A binder for the HTH MarR-type domain-containing protein from Lactobacillaceae faces a chemically mixed site. Aliphatic side chains and tyrosine rings lie among amides, charged groups and exposed backbone, so the problem is to cover the nonpolar surface without leaving polar groups stranded. All structures and outcomes here are computed rather than measured, so the effects on binding are predictions that no experiment has tested.

Target: MKMSNSIQRAMTNLTQLVRLHDYSEGIVELDRLGAIDMYYLEAINQLDNPTIGTISNLLGQSTPNTNYHIKKLLSLELVEKKIDPDDRRVTHLSVTSKYRDALNKNNDFWEDLQFRLEEEVLPKDFATFKRVLRQATELIAEKNPR

Starting minibinder, 74 residues: MDPFELLERVKSIKNAADQKELLKELQKIRGYLEEKYGGIEKPSPEDIEFIRQHAYVIVQAYKRYKKLEKEEEQ

The two are predicted to dock like this:
């Protein structure tokens, strides 16, 4: 049987590869996070062993409000504490290997693909690619209204 | 606000005072998230990506602010 629709074949391959990647990831604790909890978690992930004070200053939030979200992340084992070796009043935060491993499986594909596209493709062409993907999504949505 | 436009602005600012002002504007995103997503316990995949992108932007703004602040002390 011959395939005559190159768009169908390309999208089928992409969807199947994405689906295989998504199937292999998953961390139940992430389902218990609200948007603000996720915002704190991602900020901690992207900084290098931030203190609680750094997170408060970064996000412009009070220390009690910051501690509320940090406590939730700690209880879910998504973040861990380490007391500063030179000042026991200072606590540093990091994401756990549990969270990092789940993120790596889910994000490795997309971040690596984006990085390689930014390295290999003219910025104009990459922007066009993203625009056309959005347009294709809109066309599909028109045929399947909610 | 488009996080990619914000990131370009983060990179283009060359003094600590202006970068701190951008950081203050980015800090308002938490209030926006609270209004829009309120008590939503399970953000959609699109909401998660929006949150990650804005967290990345605010972290970059903070890092650049601290870098410029240190350079201006010299």
């Amino acid at each position: 049987m011959k395939m005559s629709n190159s768009i169908q074949r390309a999208m089928t391959n992409l969807t199947q590869l994405v689906r295989l990647h998504d199937y292999s990831e998953g961390i139940v604790e992430l389902d218990r996070l609200g948007a603000i909890d996720m915002y704190y978690l991602e900020a901690i992930n992207q900084l290098d062993n931030p203190t609680i004070g750094t997170i408060s200053n970064l996000l412009g939030q009070s220390t009690p409000n910051t501690n509320y979200h940090i406590k939730k992340l700690l209880s879910l084992e998504l973040v861990e504490k380490k007391i500063d070796p030179d000042d026991r009043r200072v606590t540093h935060l990091s994401v756990t290997s549990k969270y990092r491993d789940a993120l790596n499986k889910n994000n490795d594909f997309w971040e690596d693909l984006q990085f390689r596209l930014e390295e290999e493709v003219l910025p104009k062409d990459f922007a066009t690619f993203k625009r056309v993907l959005r347009q294709a999504t809109e066309l599909i949505a028109e045929k399947n209204p909610r | 606000m488009d996080p990619f436009e914000l990131l370009e602005r983060v990179k283009s600012i060359k003094n600590a005072a202006d970068q701190k002002e951008l950081l203050k504007e980015l800090q308002k995103i938490r209030g926006y998230l609270e209004e829009k997503y309120g008590g939503i316990e399970k953000p959609s995949p699109e909401d998660i990506e929006f949150i990650r992108q804005h967290a990345y932007v605010i972290v970059q703004a903070y890092k650049r602010y601290k870098k410029l602040e240190k350079e201006e002390e010299q």

Edits are always in the binder. Each design is made from, and compared with, the parent sequence, meaning the best so far. At the outset, the binder meets the target mainly through its second and third helices.

Does R52L/Y62K favour or disfavour binding in the model? It strongly disfavours it, and no reliable complex emerges. In the parent sequence, helix 3 uses R52 for a salt bridge to target E42 and Y62 to cover target T54 and L58. Leucine cannot pair with a carboxylate, and lysine replaces a broad ring with a flexible, charged chain. Either loss could be responsible, and neither edit is kept.

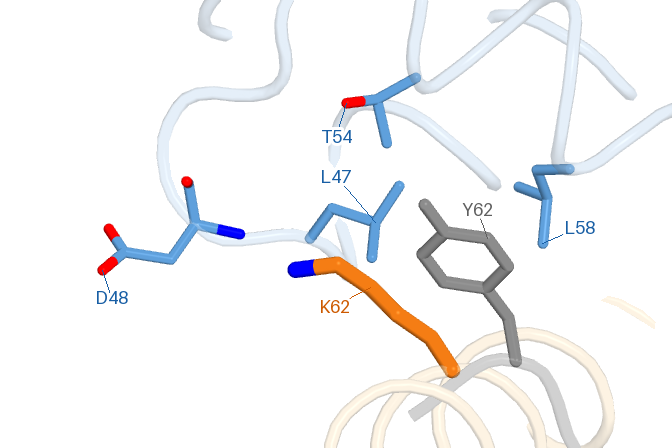
Y62K overlaid on the parent pose near target L47, T54 and L58, with the old side chain gray, the new one orange and target residues blue. Dashes in these pictures mark polar contacts in a single prediction; the text counts only contacts that most of the models share.

Is L33R/P45K predicted to compromise binding? No, it is predicted to strengthen it. Like the leucine it replaces in helix 2, R33 lies against target I36 and Y39, but it also hydrogen-bonds to the backbone of target L59. In helix 3, P45 had no lasting partner, whereas K45 reaches target V28 and forms a salt bridge with target E25. Both long side chains thus combine nonpolar contact with a polar tip. The pose shifts, and binder R30 takes over Q27's hydrogen bonds to the target's N57 and L58 backbone. Both edits enter the parent sequence.

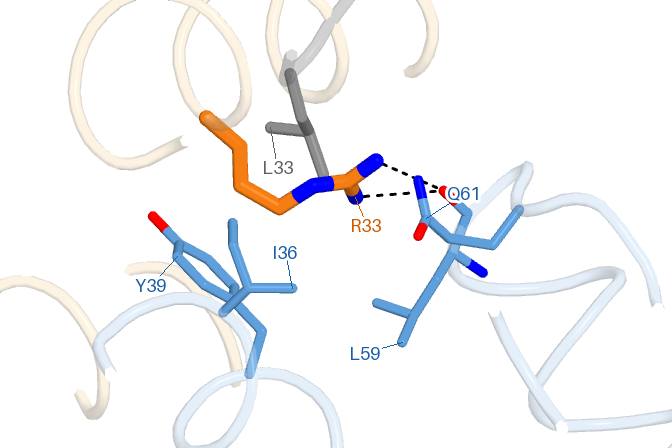
L33R beside target I36, Y39, L59 and Q61.

Assume I48M/Q53N/Y56M were introduced: is binding predicted to drop? Yes, steeply, leaving no trustworthy pose. Of these helix 3 residues, I48 rested against target I27 and V28, Y56 only grazed target Q46, and Q53 had no steady partner. A flexible methionine may fit the aliphatic patch less well than branched isoleucine, but the contacts hardly explain so large a loss.

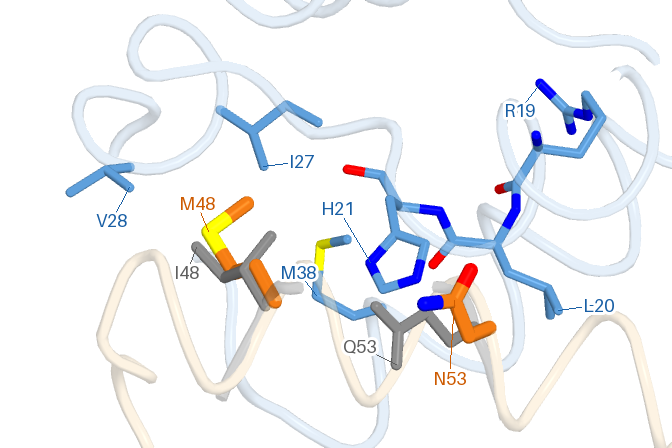
I48M and Q53N overlaid on the parent pose near target R19, L20, I27 and V28.

Would E49Q/I51N leave the target bound more firmly than the parent sequence does? No, less firmly, according to the model. E49 only brushed target Y23, while Q49 hydrogen-bonds to the backbone of target S24. I51 sat against target A35, M38 and Y39; N51 gives up M38 and hydrogen-bonds to Y39 and the A35 backbone. The pose shifts, and binder R30 yields its backbone hydrogen bonds to Q27. New hydrogen bonds evidently need not add up to a better interface, and the design is set aside.

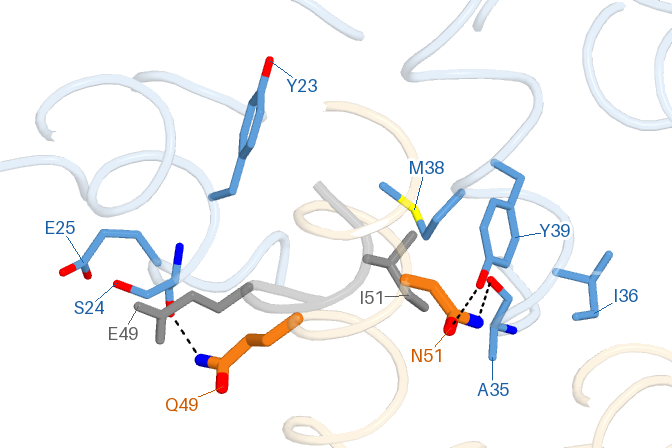
I51N and E49Q among target Y23, S24, A35, M38 and Y39.

Does R30F/I51N/A55G improve predicted binding? Yes. R30 in helix 2 bonded to the target's N57 and L58 backbone and touched L59 and G60. F30 instead settles among target I36, Y39, Y40, L59 and Q61, a largely nonpolar cluster well suited to an aromatic ring. N51 again bonds to target A35 and Y39, and G55 retains little of alanine's contact with target E42. Elsewhere, binder R33 loses its grip, while helix 1 engages, bringing F4 to target L20 and K11 to target N13. Since I51N also appeared in a weaker design, F30 is a tempting explanation, but it is not isolated. All three edits carry forward.

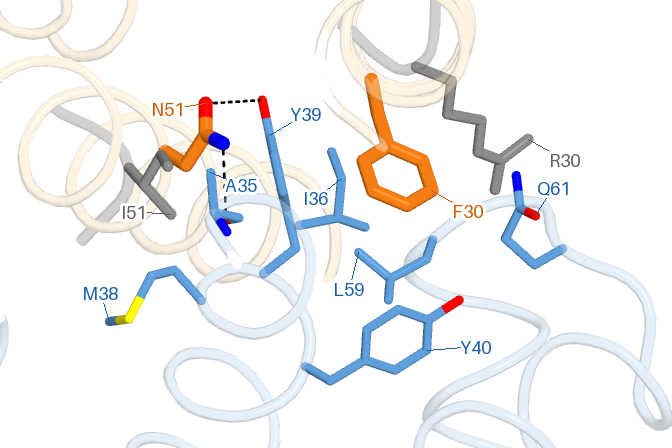
R30F and I51N among target A35, I36, Y39, Y40, L59 and Q61.

Is K11H/E49L/Y56A expected to favour or disfavour binding? To disfavour it. Binder Y56 now spreads across target Q16, R19, L20, E42 and Q46, and alanine reaches only E42. H11 loses lysine's hydrogen bond to target N13 and merely grazes Q16. L49 trades a bond to the target's S24 backbone for contact with H21 and Y23. The missing tyrosine ring is a plausible cause, though hydrogen bonds go too, including binder R52's to the target's R19 backbone. The parent sequence stays.

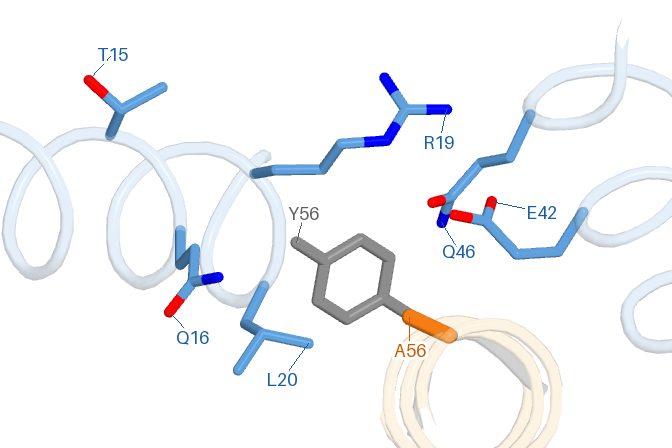
Y56A facing target Q16, R19, L20, E42 and Q46.

Does E34W/Q53M compromise binding in the model? Yes, severely, and the binder cannot be placed with confidence. E34 in helix 2 touched target I36 and hydrogen-bonded to target N65 and H69, while Q53 had come to bond with the backbone of target L20. Bulky tryptophan cannot accept hydrogen bonds as a carboxylate does, and methionine lacks glutamine's donor group. Either lost polar end could account for the result.

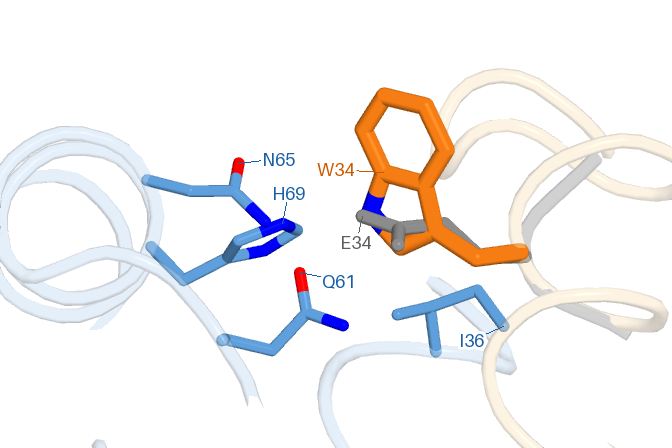
E34W overlaid on the parent pose near target I36, Q61, N65 and H69.

With R33K/Y62K introduced, is binding predicted to drop? Yes, sharply, with no dependable complex. Binder R33 now only skims target I36 and Y39, and lysine preserves its charge. Y62 still covers target T54 and L58. Y62K has now featured in two large losses, which suggests that this patch prefers a ring to a charge, although the edit is never tested alone.

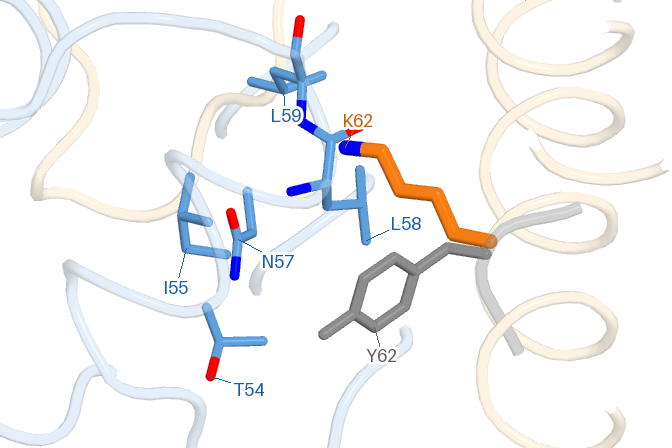
Y62K overlaid on the parent pose near target T54, N57, L58 and L59.

Would K45D/F50V hold the target more firmly? No, far less firmly in the prediction. Binder K45 touched target V28 and paired with target E25, whereas D45 puts a negative charge near target D31. F50, also in helix 3, only brushed target Y39, and valine has no steady partner. Helix 1 also loses its contacts with target N13, L17 and L20. Repulsion on an acidic stretch of the target is a likely contributor, and the edits are dropped.

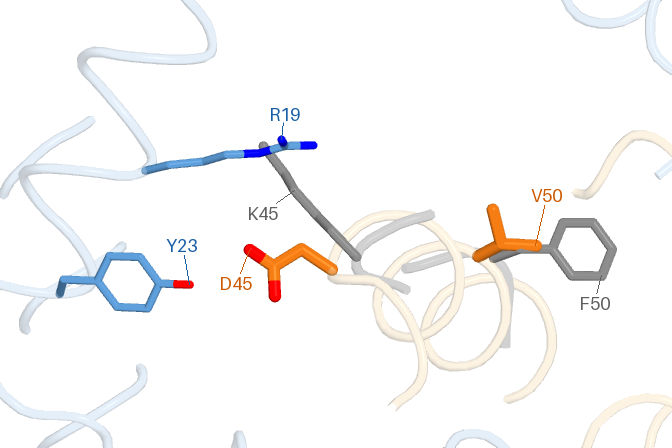
K45D and F50V near target R19 and Y23, with the old binder overlaid on the new pose.

Does L7F/R33H improve binding in the model? Yes. In helix 1, L7 touched target L20, and the larger F7 spans both L20 and Q16. Where R33 made only glancing contact, the compact H33 hydrogen-bonds to target Y39. Binder Y37 gains contact with target A35, E34 exchanges target N65 for Q61, and Q53 loses its backbone bond. Broader coverage and a well-placed polar ring may both help, and both edits join the parent sequence.

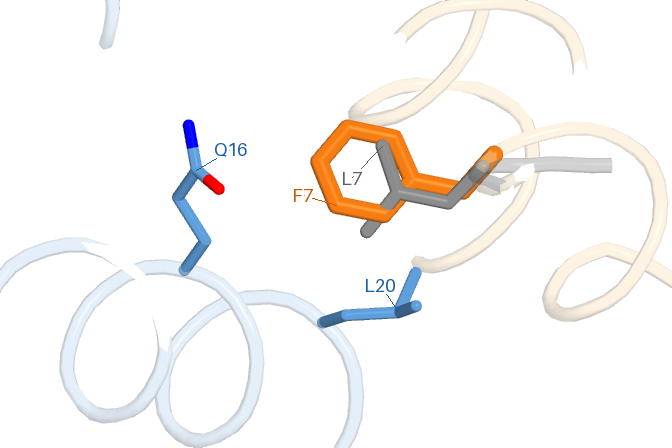
L7F beside target Q16 and L20.

Is I29Q/K63E predicted to favour or disfavour binding? It is predicted to disfavour it heavily. I29 in helix 2 just grazed target Y39, and glutamine finds no lasting partner. At the end of helix 3, E63 touches target L47 as lysine did. Farther off, binder F4 loses target L20 and H21, and F7 loses Q16. The charge reversal or a disturbed binder core could be involved, but the local contacts do not explain the result.

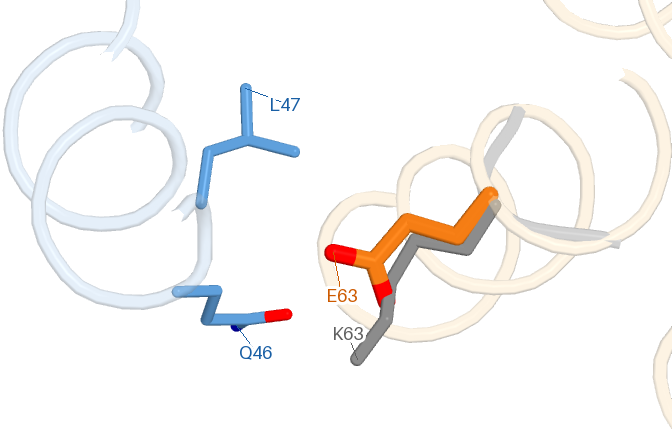
K63E near target Q46 and L47, with the old binder overlaid on the new pose.

Does F7L/E49D compromise predicted binding? No, it remains about intact. L7 only brushes target Q16, where phenylalanine covered Q16 and L20, and the shorter D49 no longer holds target Y23. Binder E34's hydrogen bond to target H69 and R52's salt bridge to target E42 also disappear. These contacts seem dispensable here, hinting that H33 mattered more than F7 in the earlier gain. With no improvement, the parent sequence stands.

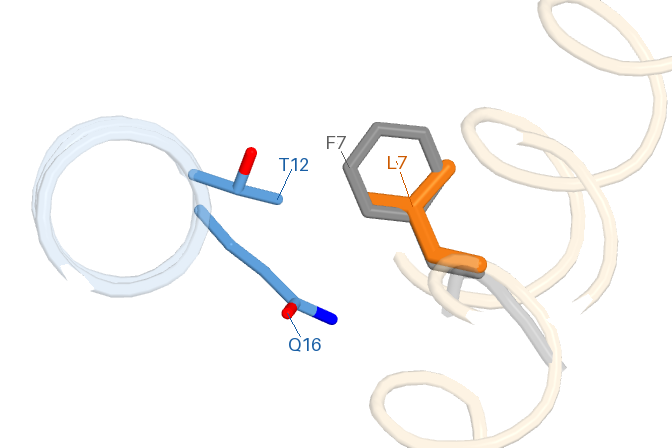
F7L near target T12 and Q16, with the old binder overlaid on the new pose.

Suppose K45D/D47I were introduced: is binding expected to drop? Yes, greatly, and no credible pose is found. Binder K45 now pairs with target D108 while still touching V28; D47, nearby in helix 3, only skims target A35. Aspartate at 45 would again face an acidic partner, consistent with the earlier charge reversal, though I47 may add to the damage.

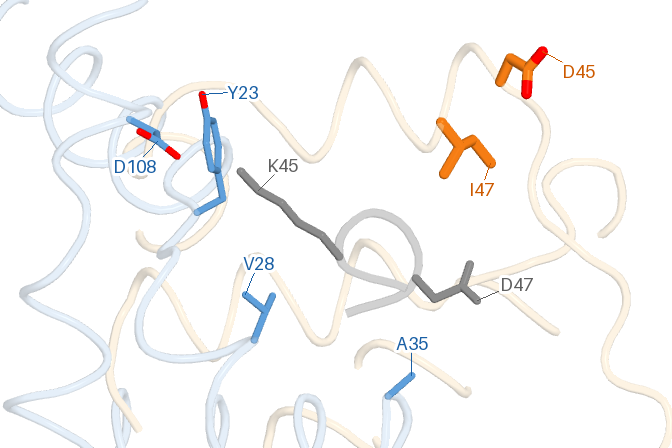
K45D and D47I overlaid on the parent pose near target Y23, V28, A35 and D108.

Would F4E/I29V/Y37E leave the target more firmly bound? No, much less firmly by prediction, with the binder's position left uncertain. Binder F4 covered target L20 and H21, and Y37 covered target A35. Glutamates would put charges against these mostly nonpolar surfaces, probably at a cost in lost water contacts. I29V only trims a residue that scarcely reached target Y39, but its share is unknown.

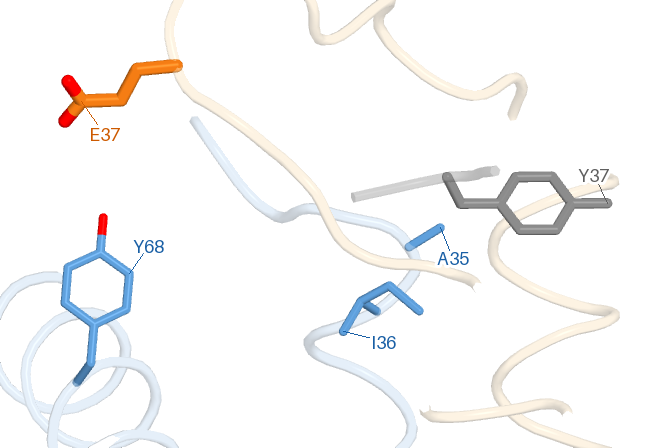
Y37E overlaid on the parent pose near target A35, I36 and Y68.

Does I29R/Q53D improve predicted binding? No, it makes it far worse, and no convincing complex forms. Binder Q53 lay against target L20, where a short, charged aspartate is probably a poor substitute. I29 had little contact with target Y39, so any harm from arginine may be indirect. Every replacement tried at either position accompanies a large loss, always alongside other edits.

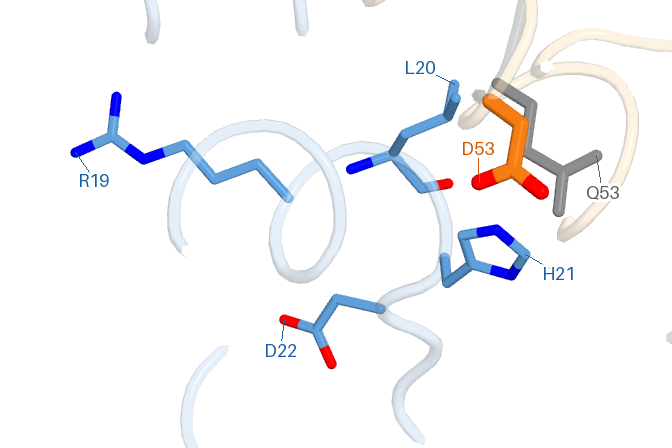
Q53D overlaid on the parent pose near target R19, L20, H21 and D22.

Does the model suggest that F30W/K45I favours or disfavours binding? It strongly disfavours it, giving no reliable pose. Binder F30 fitted among target I36, Y39, Y40, L59 and Q61, where tryptophan may be too large. Isoleucine at 45 could still meet target V28 but cannot form lysine's salt bridge with target D108. Crowding and the lost charge cannot be separated.

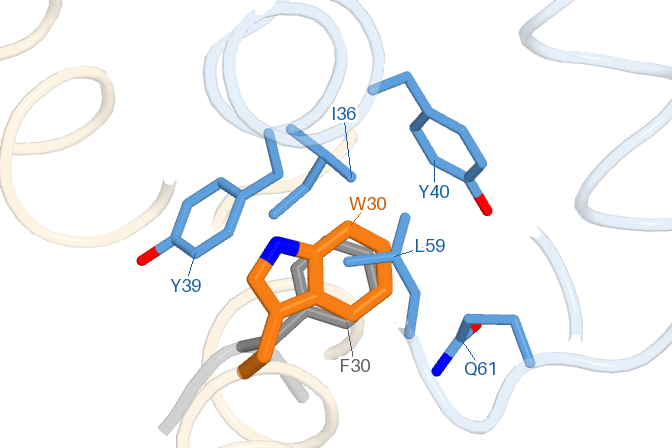
F30W among target I36, Y39, Y40, L59 and Q61.

Is Q27N/V59F expected to compromise binding? Yes, badly, and the model settles on no clear pose. In helix 2, Q27 hydrogen-bonded to the target's N57 and L58 backbone; asparagine has the same amide but may fall short. In helix 3, V59 nestled among target A43, Q46, L47 and L58, where phenylalanine probably lacks room. Neither edit is kept.

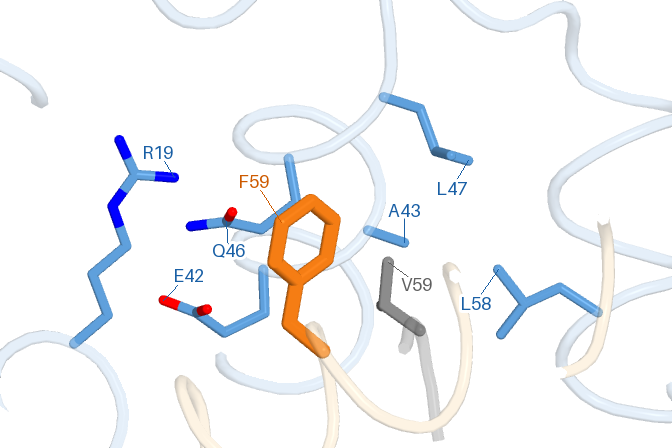
V59F overlaid on the parent pose near target A43, Q46, L47 and L58.

The best design overall carries L7F/R30F/R33H/P45K/I51N/A55G, with H33 standing where the starting sequence had leucine. It is predicted to bind far better than the starting minibinder, through a confidently modelled interface.

Final sequence: MDPFELFERVKSIKNAADQKELLKELQKIFGYHEEKYGGIEKPSKEDIEFNRQHGYVIVQAYKRYKKLEKEEEQ

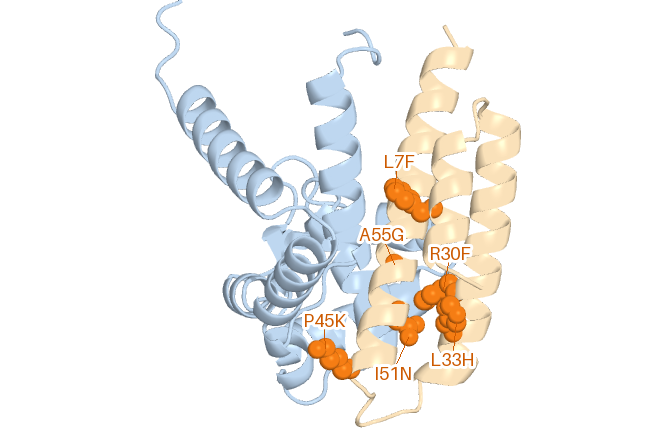
The whole final complex, with the target pale blue, the binder pale orange and side chains that differ from the start as orange spheres.

The predictions favour nonpolar side chains sized to each patch, though every lesson is inferred from combined edits. Binder F30 fills the cluster around target I36, Y39 and L59, V59 fits between target A43 and L58, and I48 meets target V28 and M38. Aromatic rings suit binder 4 and 56 around target L20, 37 at target A35, and 62 over target T54 and L58. Binder 7 appears to accept leucine or phenylalanine.

Around these, the models favour polar groups with the reach to meet a partner: binder Q27 for the target's N57 and L58 backbone, H33 for target Y39, E34 for target Q61, and R52 for the backbone near target L20 and for E42. A positive charge suits binder 45, near the target's acidic residues. The models argue against aspartate there, charges in place of the aromatic rings, extra bulk at 30 or 59, and casual replacement of I29 or Q53, whose modest contacts may understate their importance.